The starting design was a 63-residue helical minibinder set against a SnoaL-like domain-containing protein from Pseudomonadota.

Target sequence: MDKQALKQFIDDFYQAWKERDAEKIPTFYDKNLKAYSDFNEITLEDILNRLEFSQRKFAEVNYGIQEVFIDEEQGKVSVRMKQRHIPRDGSEPVKWDAIMLYTIANHKITELWMSFYPNADYLNNA

Starting binder sequence: MTLREVVLYYVKLKPKAKNPDKAALAALAKAAEEGDEAIEKAVEKMDDDGKEDINYYKMIFNV

Predicted starting complex, target first:
Amino acid sequence: MDKQALKQFIDDFYQAWKERDAEKIPTFYDKNLKAYSDFNEITLEDILNRLEFSQRKFAEVNYGIQEVFIDEEQGKVSVRMKQRHIPRDGSEPVKWDAIMLYTIANHKITELWMSFYPNADYLNNA
Amino acid sequence: MTLREVVLYYVKLKPKAKNPDKAALAALAKAAEEGDEAIEKAVEKMDDDGKEDINYYKMIFNV
Repeated sequence: MDKQALKQFIDDFYQAWKERDAEKIPTFYDKNLKAYSDFNEITLEDILNRLEFSQRKFAEVNYGIQEVFIDEEQGKVSVRMKQRHIPRDGSEPVKWDAIMLYTIANHKITELWMSFYPNADYLNNA
Repeated sequence: MTLREVVLYYVKLKPKAKNPDKAALAALAKAAEEGDEAIEKAVEKMDDDGKEDINYYKMIFNV
């Protein structure tokens, strides 16, 4: 995939997550996905459980993309973003910074590394 | 992030909920001053929704 195709893939992927579309989201991942959250191996089932939690607990989710770096030869995309999750119960928005590293091959995510840190100030000053 | 930091973050967010469990939030805040064992005991006494929220944030922030 060239840079434009990788960029479109990532845009479609984050649009599916913004919609929390439980039918589209699984289609982006390879069945043999290697996934890590803060260097701990997780499964696709763990990722889909995070989606299910989000659907029940948050009225809205926002992905504030800050930077995207693409290496088309290796099929690697890194993303730095601010995430804002609006609780259904009316409590304060849950905010964190996120760094994501994707390996994409054959139109699927084959490897994913993610890390999160709570930071309430980033979305307020964007 | 530590368990104490997760709990204090949660305690800051929830007072504006429609029906906040003020007693549970106060117990969590007090437990955060006492340590991880006290926090786990306070979480155990929460309702299922509160337990689920705390467990989710522990997972996200690698606690």

The binder lay on the target mainly through its first and fourth helices and the loops beside them. Along the first helix, Tyr9 and Leu13 met the target stretch from Glu92 to Lys95, while Lys14 and Lys16 paired with the target's Asp89 and Glu92. On the fourth helix, Asp49, Glu52 and Asp53 faced the target's basic Arg56 and Lys57. The binder's Tyr56, Tyr57, Ile60 and Phe61 covered a largely aromatic target surface that included Phe53, Trp96 and Phe116.

All structures and outcomes described here came from computation, and none was measured in an experiment. Each variant was built on and compared with the parent sequence, meaning the best design up to that point. Substitutions always refer to the binder.

## Variant 1

K12G, L13Q and Y57H together were predicted to weaken binding greatly, and the model could not place the variant reliably. In the parent, Lys12 only grazed the target's Glu92, Leu13 rested against it, and Tyr57 lay on the target's Val94 and Trp96. Glycine tends to loosen a helix and the other replacements were more polar, so both helix stability and nonpolar contact may have suffered.

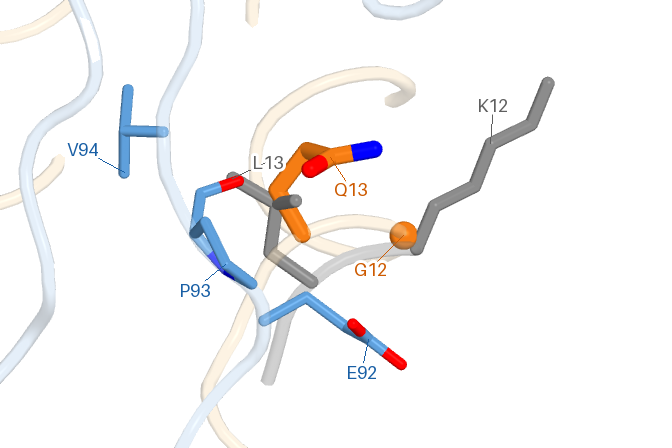
L13Q and K12G overlaid on the parent's pose near target Glu92, Pro93 and Val94, with old side chains gray, new ones orange and target residues blue. Each close-up shows one of several predicted models, with close polar atoms joined by dashes; a bond that most other predictions lack is treated as absent in the text.

## Variant 2

The combination of K18R, M59Q and F61D scored far below the parent, with no dependable bound structure. Binder residue 18 had held the target's Asp89 through its backbone, which arginine could also do. Met59 had leaned on the target's Arg50, and Phe61 on its Trp96, Phe116, Tyr117 and Pro118. A small charged aspartate among those rings seemed the likeliest problem.

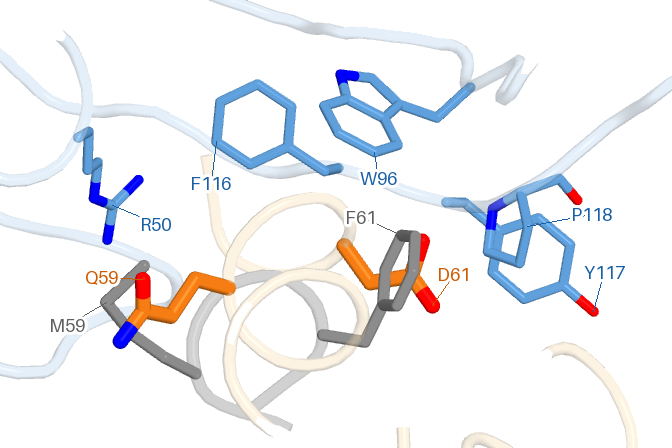
F61D and M59Q laid onto the parent's pose, with target Arg50, Trp96 and Phe116.

## Variant 3

With M1I, E52R and Y57G, the binder was much less likely to bind, by the model, and its position became uncertain. Met1 had touched the target's Pro118. Glu52 had formed salt bridges with the target's Arg56 and Lys57, which an arginine would be expected to repel. Glycine also removed the binder ring that had covered the target's Val94 and Trp96.

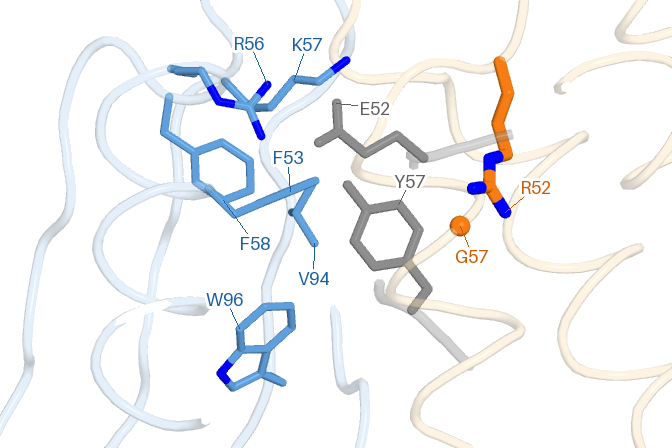
E52R and Y57G superimposed on the parent's pose near target Arg56, Lys57 and Trp96.

## Variant 4

Y9H, L13I and E52I were strongly disfavored by the calculation, which found no convincing arrangement. Tyr9 had sat against the target's Val94 and Pro118 and hydrogen-bonded to its Lys95 backbone, a reach that the shorter histidine might lack. Isoleucine altered the shape of binder residue 13 beside the target's Glu92, and at position 52 it could form no salt bridge.

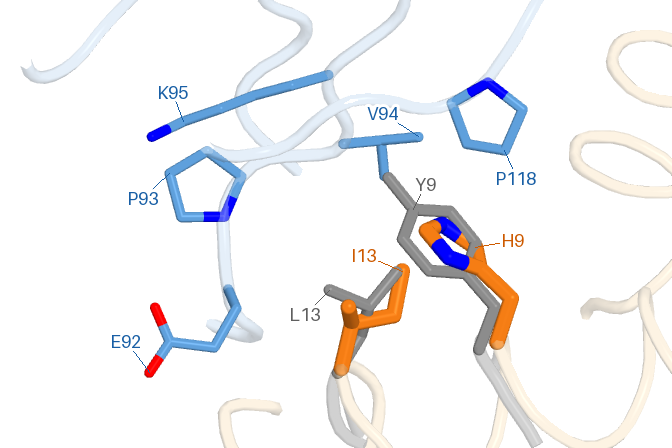
L13I and Y9H overlaid on the parent's pose, with target Glu92, Val94, Lys95 and Pro118.

## Variant 5

E52F, Y56W and F61Y were predicted to diminish binding sharply, leaving the complex poorly defined. Phenylalanine might still have met the target's Phe53, as Glu52 had, but without the charge pairing. Tyr56, against the target's Arg50 and Phe53, became bulkier, and Phe61 gained a hydroxyl. Keeping the binder's side aromatic was not sufficient here.

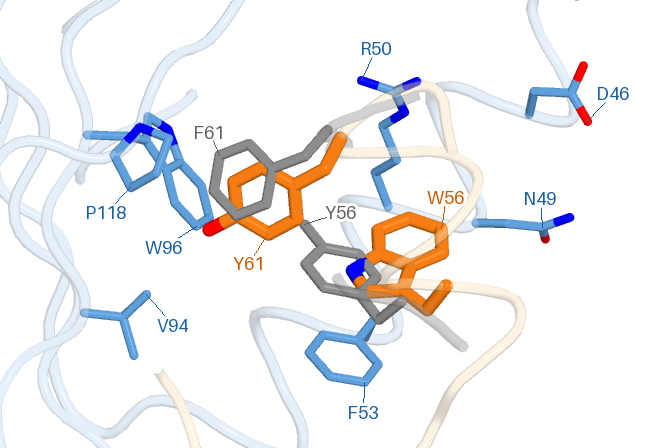
F61Y and Y56W placed on the parent's pose near target Arg50, Phe53 and Trp96.

## Variant 6

A variant carrying K18E, E52D and I60P scored far below the parent and could not be docked with certainty. Glutamate 18 brought a negative charge near the target's Asp89, and proline replaced an isoleucine that had touched the target's Arg50, Trp96 and Phe116. Aspartate kept the charge at binder position 52 but shortened its reach toward the target's Arg56 and Lys57. This variant alone could not show which substitution mattered.

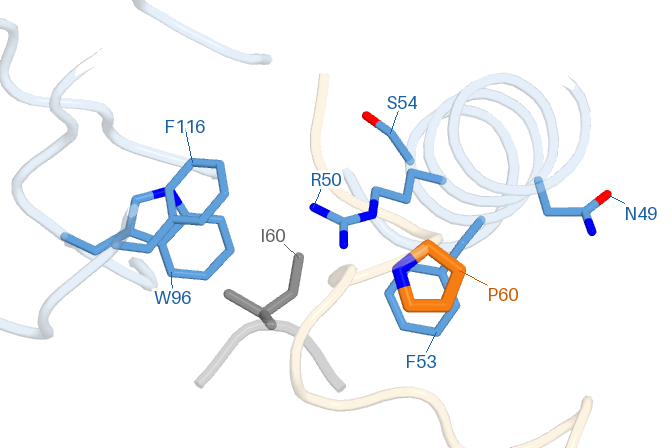
I60P overlaid on the parent's pose, with target Arg50, Trp96 and Phe116.

## Variant 7

The calculation heavily disfavored A17P, Y56Q and F61M, and no trustworthy complex emerged. Proline constrained the binder loop where Ala17 had touched the target's Asp89. The other substitutions exchanged rings for flexible chains, one by the target's Arg50 and Phe53 and the other by its Trp96 and Phe116. The loss of flat packing surface was a plausible cause.

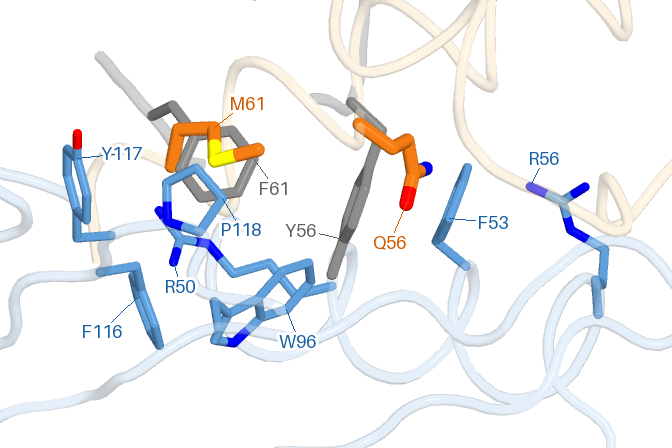
F61M and Y56Q laid onto the parent's pose near target Phe53, Trp96 and Phe116.

## Variant 8

Y9W, D53L and F61I made the design far less likely to bind, by the model, with its placement left in doubt. Tryptophan lacked the hydroxyl of Tyr9, which had hydrogen-bonded to the target's Lys95 backbone. Leucine could not reproduce the salt bridge from Asp53 to the target's Lys57, and isoleucine offered no ring to the target's Trp96 and Phe116. Any of these could have contributed.

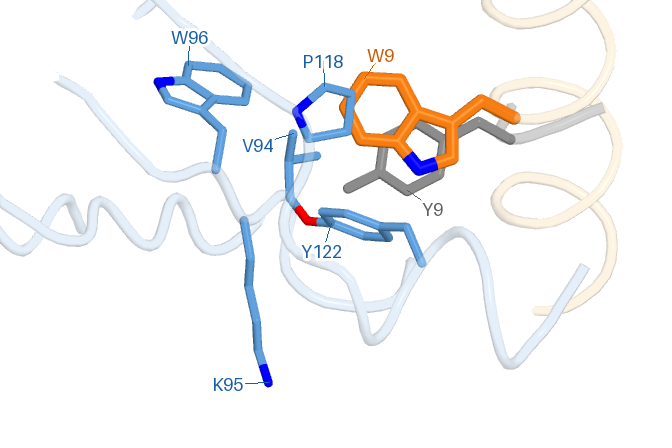
Y9W with target Val94, Lys95, Trp96 and Pro118.

## Variant 9

K18E, M46L and I60P were predicted to strengthen binding, and this variant became the parent sequence. Glu18 kept the backbone hydrogen bond to the target's Asp89, an interaction that needs no particular side chain. Residue 46 had no lasting target contact before or after. Pro60 stayed on the target's Trp96 and Phe116 but no longer touched its Arg50.

The surroundings shifted as well. The binder's Met1 and Tyr9 gained contact with the target's Trp96, and Glu5 hydrogen-bonded to its Tyr117. Met59 stopped packing against the target's Arg50, while Phe61 left the target's Trp96 and Tyr117 for a site lined by Ile42, Ile47 and Met114. Proline may have redirected the tail, although it was not tested alone. Variant 6 had shared K18E and I60P, so the difference lay in keeping Glu52, adding Leu46, or both.

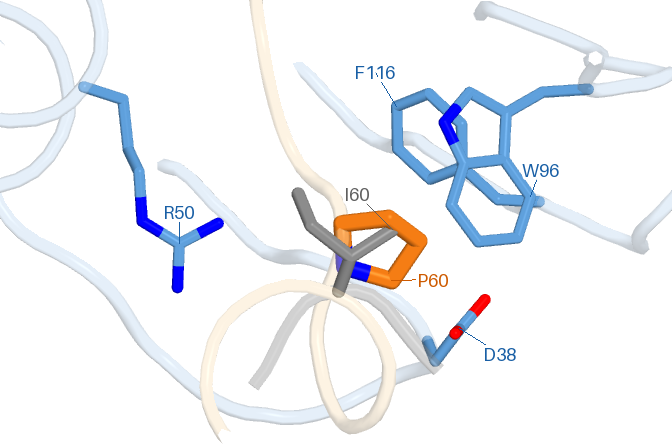
I60P with target Asp38, Arg50, Trp96 and Phe116.

## Variant 10

M1Y, K12N and F61Y scored far below the new parent, and the binding mode was unresolved. Met1 had been lying on the target's Trp96, Tyr117 and Pro118, where a rigid ring might fit less readily. The shorter asparagine probably could not cover the target's Tyr122 as Lys12 had. Tyrosine 61 added a hydroxyl to a binder ring now enclosed by the target's Ile42, Ile47, Met114 and Phe116.

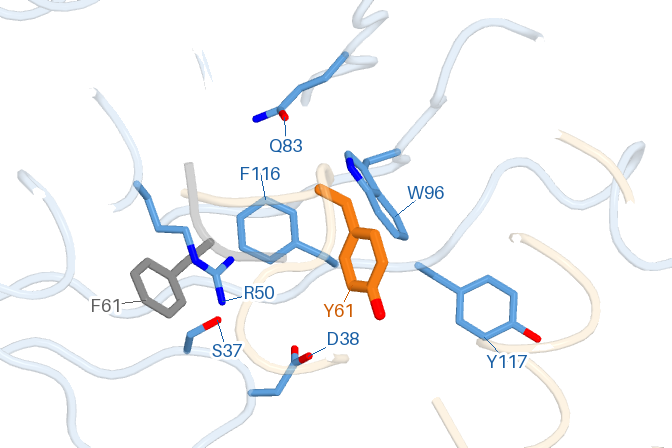
F61Y superimposed on the parent's pose, with target Ser37, Arg50 and Phe116.

## Variant 11

M59V alone was predicted to weaken binding greatly. Met59 had touched the target's Asn40 and hydrogen-bonded through its backbone to the target's Arg50, whereas valine simply rested against Arg50. The binder's Asn62 gained contact with the target's Trp17, but Glu5, Leu13 and Tyr56 lost interactions with the target's Tyr117, Val94 and Trp96, respectively. Such scattered changes suggested that the short, branched side chain had disturbed the seating of the whole binder.

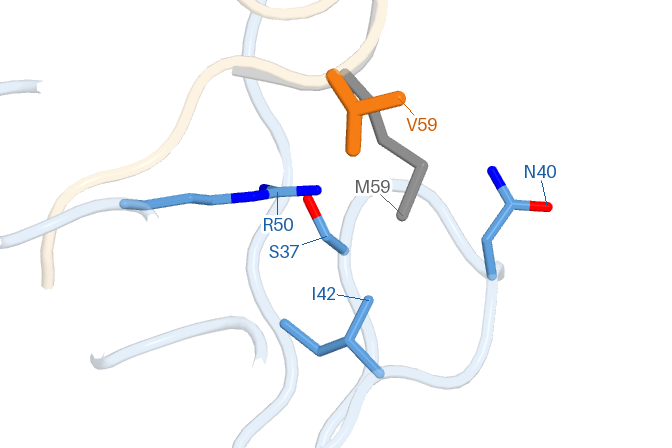
M59V with target Ser37, Asn40, Ile42 and Arg50.

## Variant 12

The single substitution V43I was favored by the calculation and was carried forward into the parent sequence. This residue lay in the binder's third helix and made no persistent target contact as either valine or isoleucine. The contacts therefore did not explain the gain, though the extra carbon may have improved packing within the binder.

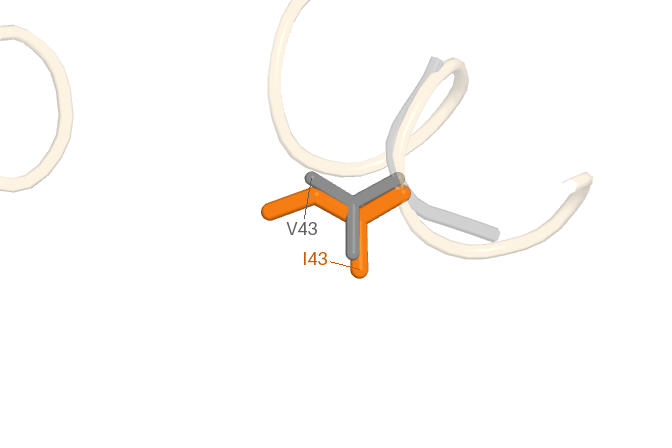
V43I, with no target residue near enough to be drawn.

## Variant 13

Combining K12L, E18P and Y56T left the binder much less likely to bind, by the model, and without a credible position. Lys12 had rested on the target's Tyr122. Proline lacks the amide hydrogen that Glu18 may have used in its backbone bond to the target's Asp89. Threonine was probably too small to replace Tyr56, which by now touched the target's Arg50, Phe53, Phe58 and Trp96 and hydrogen-bonded to that tryptophan.

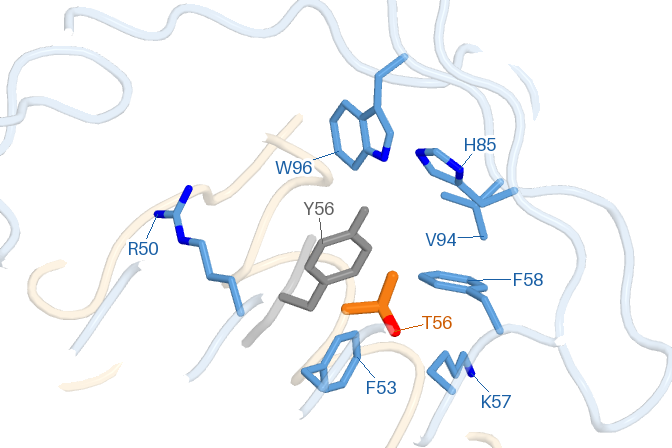
Y56T with target Arg50, Phe53, Phe58 and Trp96.

## Variant 14

Y57W, F61Y and V63F scored well below the parent, a large drop. Trp57 retained the contacts with the target's Val94 and Trp96. Tyr61 stayed in its site but lost the target's Ile47 and Phe116, along with the backbone hydrogen bond to its Arg50. The binder's Val63 had nestled against the target's Phe13, Tyr14, Trp17, Tyr63 and Met100; phenylalanine exchanged the Tyr63 contact for Met114.

The binder's Leu13, Glu18 and Asp49 also lost interactions. Every substitution had added bulk, so crowding was a reasonable inference.

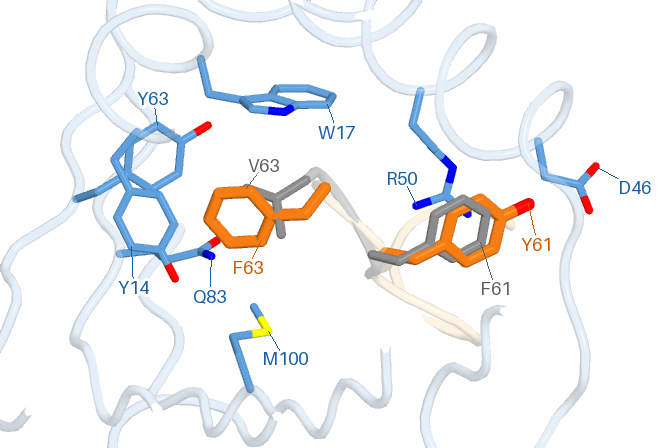
V63F and F61Y with target Tyr14, Trp17, Arg50 and Met100.

## Variant 15

L13Y, Y56D and N62Y were predicted to diminish binding severely, and the model settled on no clear complex. Leu13 had fitted among the target's Glu92, Val94 and Tyr122, where tyrosine may have been too large. Aspartate replaced the binder ring at position 56 with a charge in aromatic surroundings. Asn62 had hydrogen-bonded to the target's His85 and, through its backbone, to the target's Tyr63, a geometry that a bulky ring could upset.

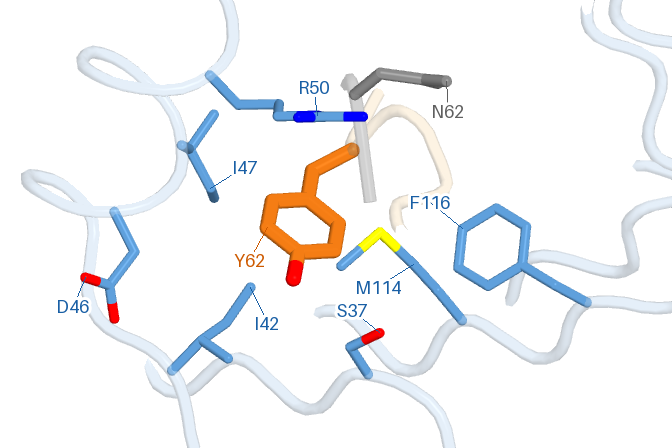
N62Y with target Ile42, Asp46, Arg50 and Met114.

## Variant 16

M1N, L13V and F61D were strongly disfavored by the calculation, giving no reliable pose. Asparagine and valine offered less nonpolar surface than Met1 and Leu13, which had met the target's Trp96 and Val94, respectively. Aspartate 61 would have put a charge into a mostly nonpolar site that also held the target's Asp46, probably a costly exchange.

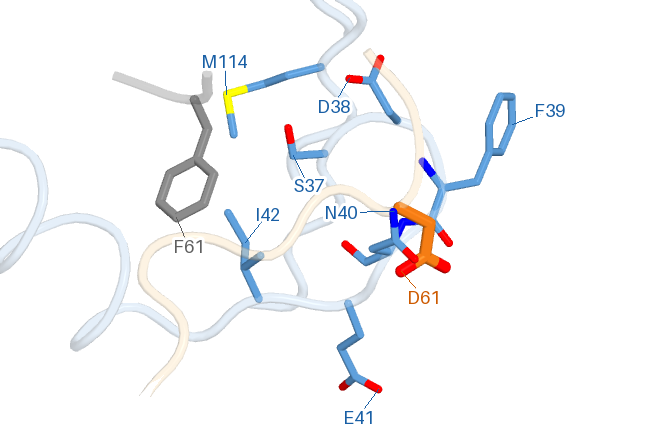
F61D overlaid on the parent's pose near target Ser37, Asp38, Ile42 and Met114.

## Variant 17

With L13F, K14H and F61Y, the design scored far below the parent and its orientation was uncertain. Phenylalanine enlarged binder residue 13 beside the target's Val94 and Tyr122. Histidine, usually neutral, was unlikely to preserve the salt bridge from Lys14 to the target's Asp89. Tyrosine 61 again appeared in a disfavored variant, though never without other substitutions.

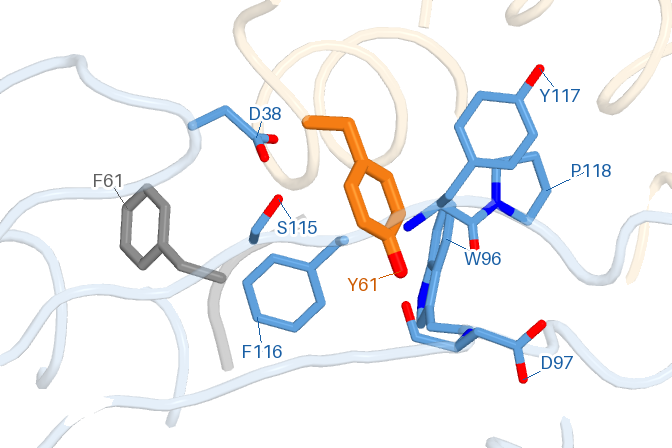
F61Y laid onto the parent's pose, with target Trp96, Phe116 and Tyr117.

## Variant 18

E52R by itself was predicted to weaken binding drastically, and the model lost any well-defined complex. Glu52 had rested on the target's Phe53 and formed salt bridges with its Arg56 and Lys57. Reversing the charge presumably turned attraction into repulsion. The earlier variants with isoleucine, phenylalanine or aspartate here were consistent with a need for both negative charge and sufficient length.

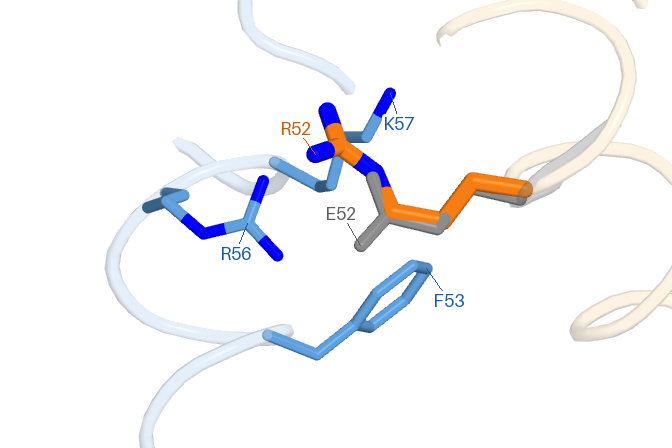
E52R superimposed on the parent's pose, with target Phe53, Arg56 and Lys57.

## The final design

Variant 12 was the best overall, carrying K18E, V43I, M46L and I60P. It scored far above the starting design, and its interface was predicted with confidence.

Final binder sequence: MTLREVVLYYVKLKPKAENPDKAALAALAKAAEEGDEAIEKAIEKLDDDGKEDINYYKMPFNV

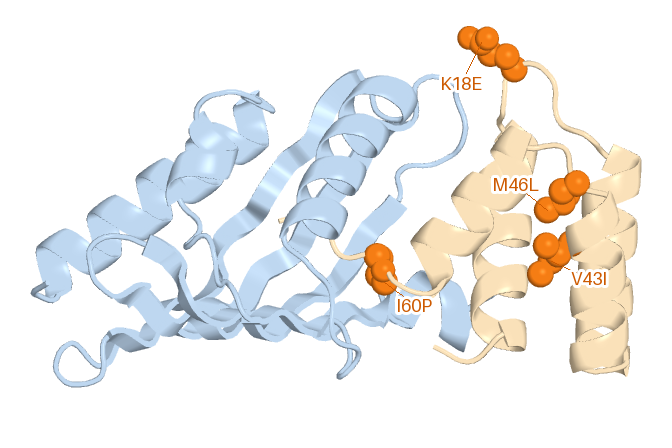
The final complex, with the target pale blue, the binder pale orange and side chains that differ from the start as orange spheres.

## What this target wants from a binder

The predictions favored a glutamate at binder position 52, facing the target's Arg56 and Lys57, with Asp49 and Asp53 alongside. They also favored a closely fitted nonpolar surface around the target's Trp96, supplied by Met1, Tyr9, Tyr56, Tyr57 and Pro60. Tyr9 and Tyr56 contributed hydrogen bonds as well.

In the tail, the preferred arrangement had Met59 beside the target's Asn40, Phe61 against its Ile42, Ile47, Met114 and Phe116, Asn62 bonded to its His85, and a compact Val63 by its Tyr14 and Trp17. At the target's Asp89 to Glu92 loop, the binder used backbone hydrogen bonds from Leu13 and Glu18 and positive charges on Lys14 and Lys16. Away from the interface, isoleucine was preferred to valine at binder position 43.

The clearest things to avoid were arginine at binder position 52 and valine at 59, each disfavored on its own. Every variant that altered the binder's Tyr9, Leu13, Tyr56, Tyr57 or Phe61 was also disfavored, even with similar or larger side chains. Those substitutions always came in groups, so the predictions support keeping these residues without establishing how much each one contributes.